# Mutations in a minibinder against a helix-turn-helix transcriptional regulator

The target was a helix-turn-helix transcriptional regulator from Pseudomonadota.

Target sequence: MQAQRVVAHNLRKLRVKRGISQEALAVDADIDRTYVSRLERGLENPTVAVLERLAGALSAQITDFFVRPRSGEKFPEPLRGGRKPSR

Starting binder sequence: SEEEEEELLEELFKELEAYFQKHKKGISGSEFLALFKELVADPPNARAMLRAFAEAMKMEDPEERAELLELIFELLADEIEELRRRRRRQ

All structures and outcomes described here were predicted by a model, and none was tested experimentally.

## Step 1: E74->M and E79->Y

In binder helix 4, E74 hydrogen-bonded to the backbone of target Q2 and A3, and E79 to that of target V48. With both replaced, computed binding went down, and the starting design remained the template. M74 and Y79 still touched the target but made no hydrogen bonds, a loss that probably outweighed new ones formed by binder N45.

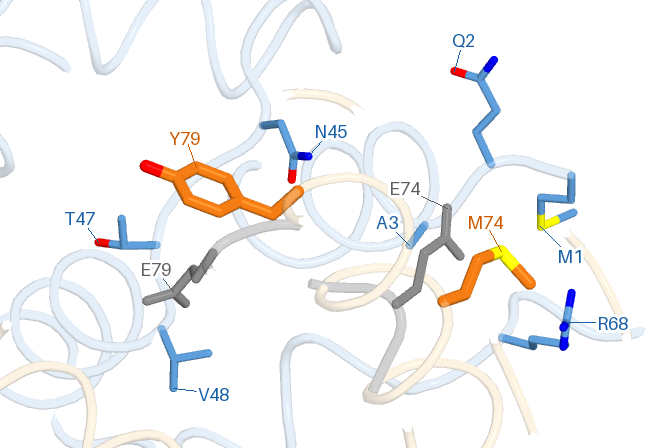
E74->M and E79->Y near target Q2, A3, T47 and V48, with old side chains gray, new ones orange and target residues blue. Here and below, any dashes link polar atoms that lie close in one sampled model; the text goes by what most predictions agree on, which may be fewer bonds.

## Step 2: L71->E and E74->Y

Binder L71, in helix 4, lay against target Q2, A3, V6 and F66, one turn from the hydrogen bonds of E74. The variant scored far below the template. It bound in a different pose, with E71 forming salt bridges to target R12 and R15, and Y74 meeting target K74, F75 and P76. The original, largely nonpolar site may have been unable to accommodate the charge.

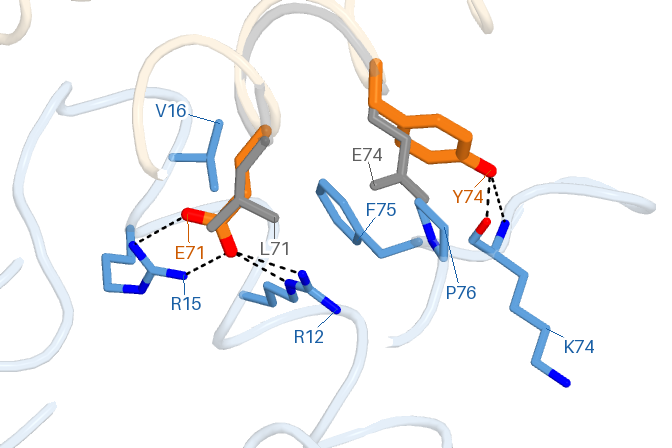
L71->E and E74->Y near target R12, R15 and F75, with the old binder overlaid on the new pose.

## Step 3: M49->L and L75->T

M49 in binder helix 3 only grazed target V48, whereas L75 in helix 4 sat against target A3, P46 and F66. Predicted affinity decreased sharply. L49 made fuller contact with V48, but T75 retained only F66. A small polar side chain may suit this hydrophobic patch poorly, although the mutations were not tested separately.

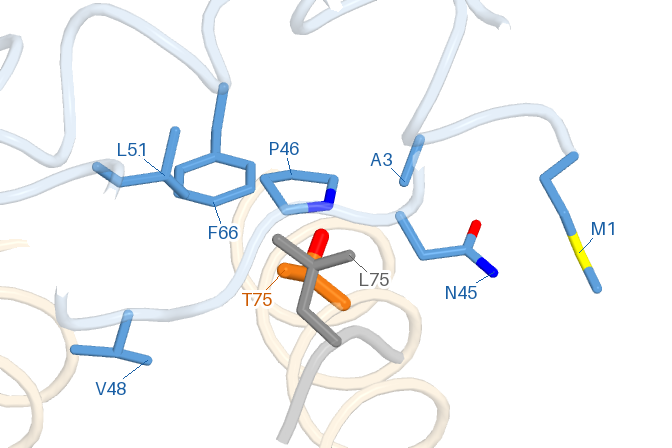
L75->T near target A3, P46 and F66.

## Step 4: E7->R and N45->T

Binder E7, in helix 1, had no consistent target contact, and binder N45, in helix 3, just brushed target A49. The variant was predicted to bind better and became the template. R7 likewise made no lasting contact, and T45 only skimmed target V48 and A49, so the contacts did not explain the gain.

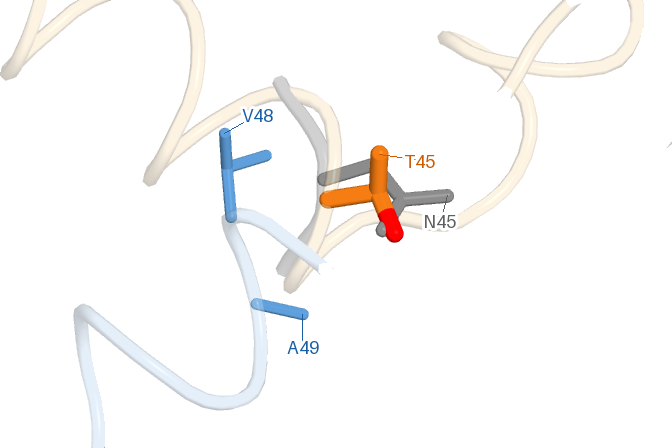
Binder N45->T beside target V48 and A49.

## Step 5: A56->L and E79->L

A56 in binder helix 3 scarcely reached target T63, while E79 rested on target T47 and bonded to the V48 backbone. Computed binding went down steeply. L56 packed against T63, and L79 against target N45, P46 and T47. Leucine's side chain cannot accept a hydrogen bond, and the added packing apparently did not compensate.

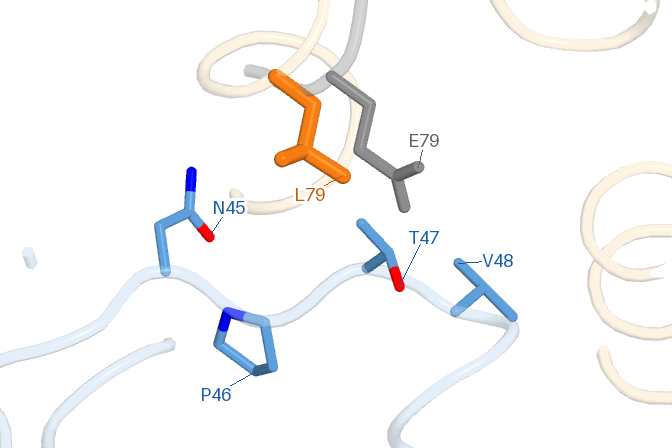
E79->L near target N45, P46, T47 and V48.

## Step 6: E55->Q and D78->N

Binder E55, in helix 3, leaned on target T63, and D78, in helix 4, hydrogen-bonded to target N45. Predicted affinity was essentially unchanged, so the template was kept. Q55 bonded to the backbone of target I62 and T63 and to the T63 side chain, while N78 lost the bond to N45. The gain and loss may have cancelled.

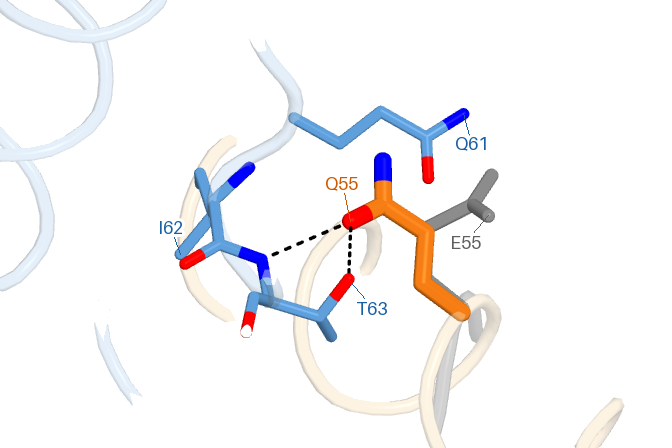
E55->Q beside target Q61, I62 and T63.

## Step 7: E55->K and E74->M

In the template, E55 contacted target T63, and E74 held the backbone of target Q2 and A3. This pair scored well below the template. K55 still met T63, but M74 touched only A3. As in step 1, the missing backbone bonds were a likely cause, though the charge reversal at position 55 could have contributed.

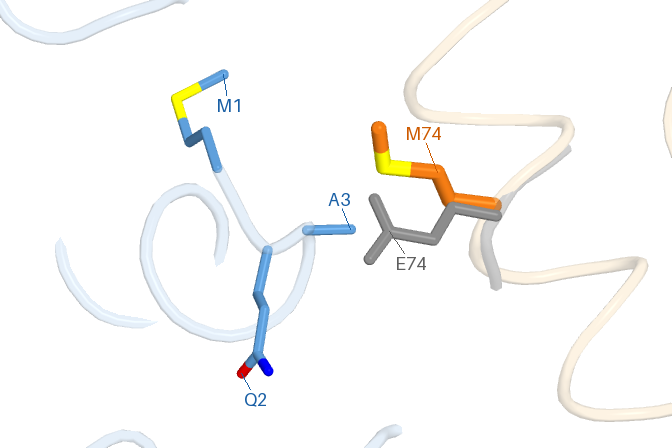
E74->M beside target M1, Q2 and A3.

## Step 8: A48->K and E55->H

Binder A48, in helix 3, fitted against target V48 and E52, and E55 against target T63. The variant was predicted to bind much worse. It could not be placed reliably on the target, leaving its contacts unknown. Lysine may have been too large for the space that alanine occupied.

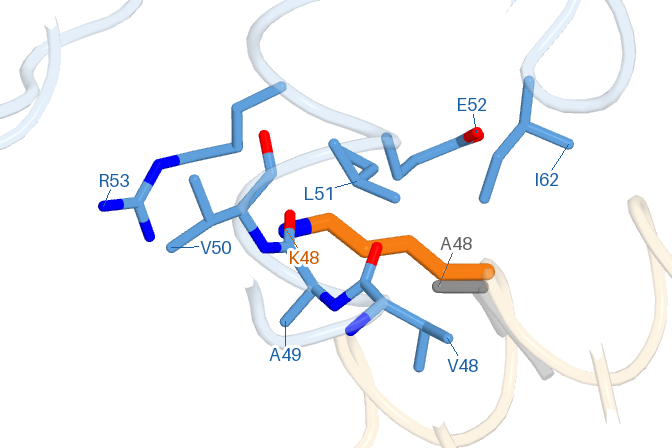
A48->K near target V48 and E52, with the variant overlaid on the template's pose.

## Step 9: M49->Q and R51->I

Binder M49 lightly touched target V48, and R51, also in helix 3, formed a salt bridge with target E52. A large decrease in predicted affinity followed. The pose shifted, with Q49 resting on V48 and I51 hardly reaching target E52 or I62. Removing the charge pair plausibly loosened this helix's hold.

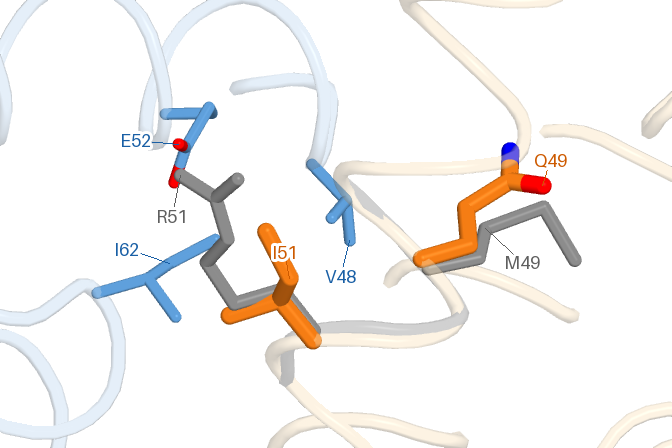
R51->I and M49->Q near target V48, E52 and I62.

## Step 10: T45->M and L75->V

Binder T45 lay at the edge of target V48 and A49, while L75 covered target A3, P46 and F66. Computed binding went far down. No dependable pose emerged, so the contacts could not show which mutation was responsible, or whether it took both.

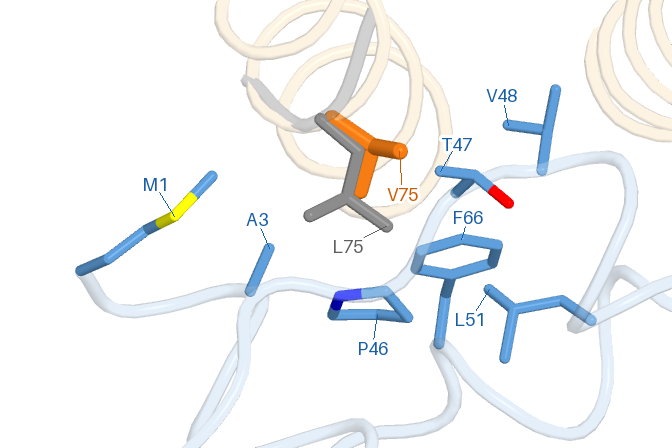
L75->V near target A3, P46 and F66, with the variant overlaid on the template's pose.

## Step 11: L68->F and E79->N

L68 in binder helix 4 touched target F66, and E79 bonded to the backbone of target V48. The result scored far below the template. F68 spread across target T63, F66 and V67, while N79 bonded to the backbone of target P46 instead. The shorter, neutral asparagine was probably a poor substitute for glutamate, though the bulkier ring may also have mattered.

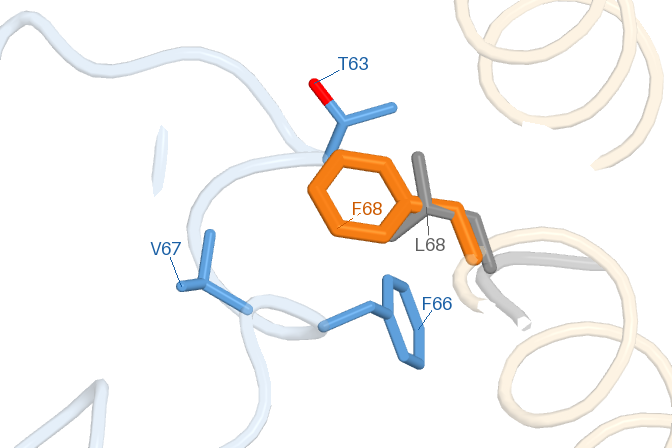
L68->F beside target T63, F66 and V67.

## Step 12: A52->I and L68->I

Binder A52, in helix 3, packed against target I62, and L68 against target F66. Computed binding stayed about level, and neither mutation was kept. I52 reached both I62 and F66, and I68 retained F66. Binder R47 also gained a salt bridge to target E52. These positions seemed to tolerate aliphatic replacements, with no net benefit from the extra contacts.

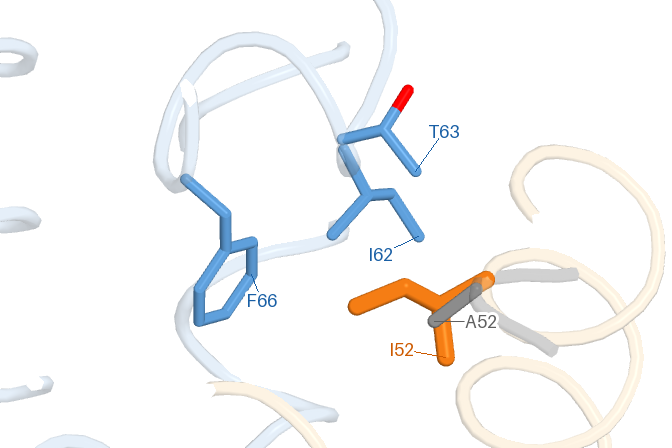
A52->I beside target I62, T63 and F66.

## Step 13: E55->Q and L75->V

Binder E55 rested on target T63 without a hydrogen bond, and L75 contacted target A3, P46 and F66. Predicted affinity increased, and this variant became the template. Q55 made the same bonds to target I62 and T63 as in step 6, now with binder D78 intact, which probably explains the gain. V75 lay against target P46, T47 and F66. Valine was thus acceptable here, suggesting that the loss in step 10 involved T45->M or that particular combination.

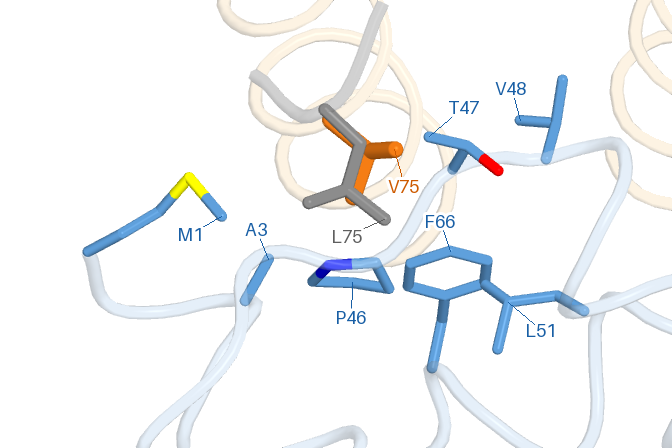
L75->V near target P46, T47 and F66.

## Step 14: L71->F and V75->I

Binder L71 contacted target Q2, A3, V6, F66 and R68, and V75 met target P46, T47 and F66. The enlarged pair was predicted to bind worse. Both kept their partners, and I75 added target A3, but binder Q55 lost its bond to the side chain of target T63. The extra bulk may have disturbed the fit of the neighboring helix.

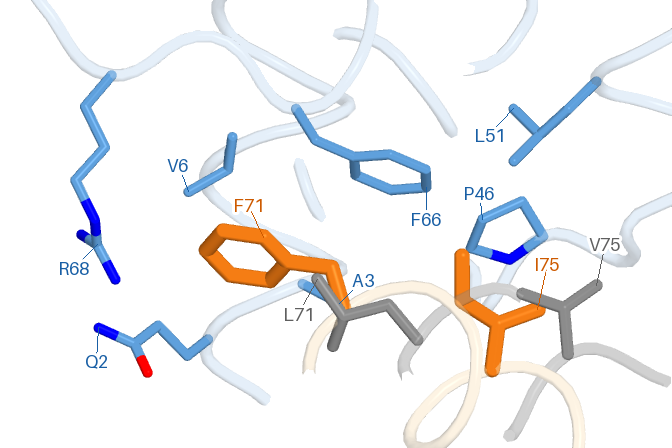
L71->F and V75->I near target A3, V6, P46 and F66.

## Step 15: L68->K and E74->L

Binder L68 lay on target T63 and F66, while E74 touched target M1 and bonded to the Q2 and A3 backbone. Computed binding went down. K68 kept the same neighbors, but L74 reached only A3, and binder D78 lost its bond to target N45. Lost hydrogen bonds were again a likely cause, perhaps along with a charge beside F66.

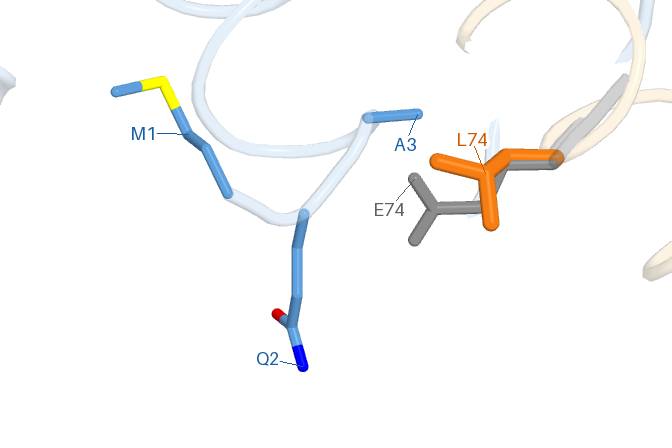
E74->L beside target M1, Q2 and A3.

## Step 16: L68->Y and E79->W

In the template, L68 contacted target T63 and F66, and E79 engaged target T47 and the V48 backbone. Predicted affinity decreased greatly. The model found no trustworthy placement for the variant. Tryptophan cannot reproduce glutamate's role as a hydrogen-bond acceptor, and either ring might have crowded the interface.

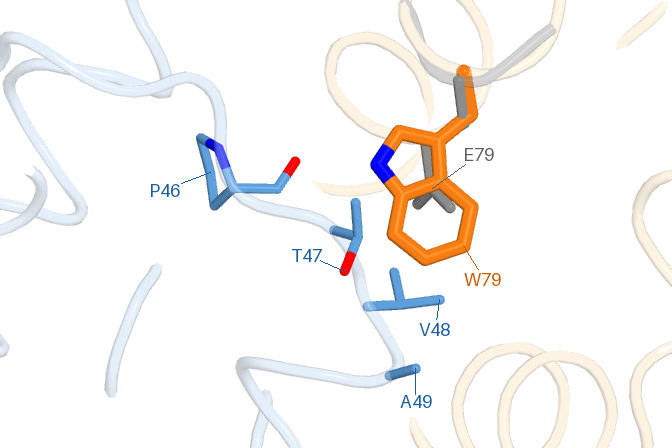
E79->W near target T47 and V48, with the variant overlaid on the template's pose.

## Step 17: Q55->S and E74->L

Both original residues bonded to the target backbone, Q55 at I62 and T63, and E74 at Q2 and A3. The variant scored below the template. S55 made only slight contact with T63, L74 touched just A3, and binder D78 no longer bonded to target N45. Serine was presumably too short to replace glutamine, and leucine offered no polar group.

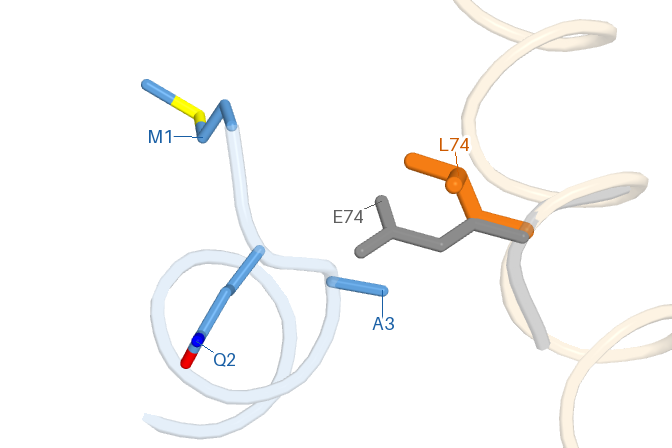
E74->L near target M1, Q2 and A3.

## Step 18: E67->M and L71->Q

E67 in binder helix 4 grazed target R68, while L71 sat among target Q2, A3, V6, F66 and R68. This design was predicted to bind worse and was not kept. M67 packed against R68, but Q71 retained only A3 and F66. Binder Q55 and D78 also lost their bonds to the side chains of target T63 and N45. Glutamine probably filled the hydrophobic site less well than leucine.

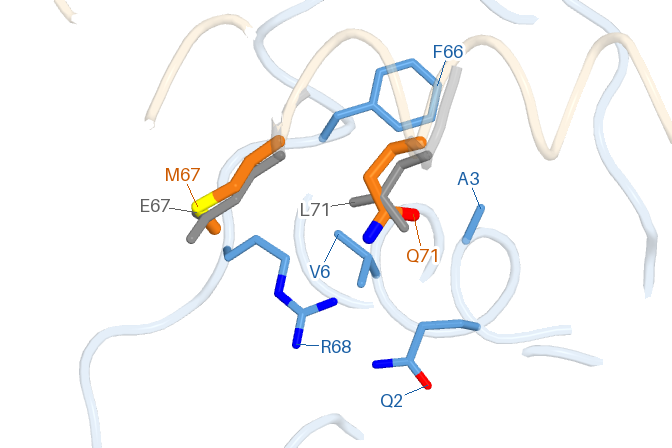
L71->Q and E67->M near target A3, V6, F66 and R68.

## The final design and what the target favors

The best design came from step 13. It carried E7->R, N45->T, E55->Q and L75->V, had a confidently modelled interface and was predicted to bind better than the start.

Final binder sequence: SEEEEERLLEELFKELEAYFQKHKKGISGSEFLALFKELVADPPTARAMLRAFAQAMKMEDPEERAELLELIFEVLADEIEELRRRRRRQ

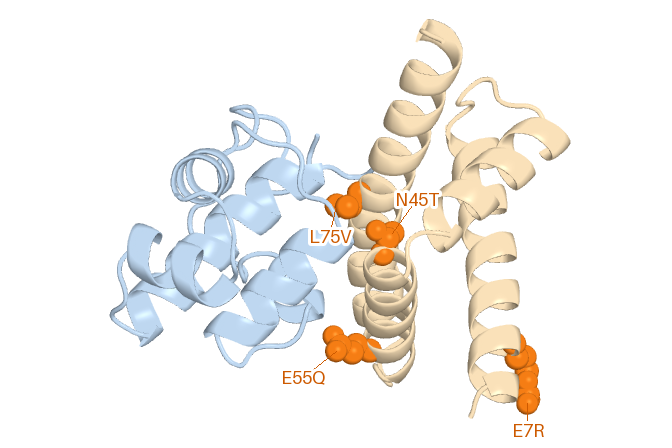
The final complex, with the target pale blue, the binder pale orange and side chains that differ from the start as orange spheres.

Because mutations came in pairs, the preferences at single positions are inferences. The predictions favor an aliphatic core on binder helices 3 and 4. Binder L68, L71, I72 and V75 surrounded target F66, binder A48 and L76 met target V48, and binder A52 met target I62. Isoleucine was tolerated at positions 52 and 68.

Around this core, the predictions favor polar side chains that reach the target backbone: glutamate at binder position 74 for Q2 and A3, glutamate at 79 for V48, and glutamine at 55 for I62 and T63. These target residues lie at the starts of helices, where backbone NH groups are typically free to donate hydrogen bonds. Binder R51 paired with target E52, and binder D78 with target N45, completed the polar rim.

The predictions argue against replacing binder E74, E79 or R51, against polar or charged residues at 68, 71 or 75, and against lysine at 48 or aromatic rings at 68 or 71. Every variant that gave up the backbone bonds of E74 or E79 had lower computed binding, even when it gained packing.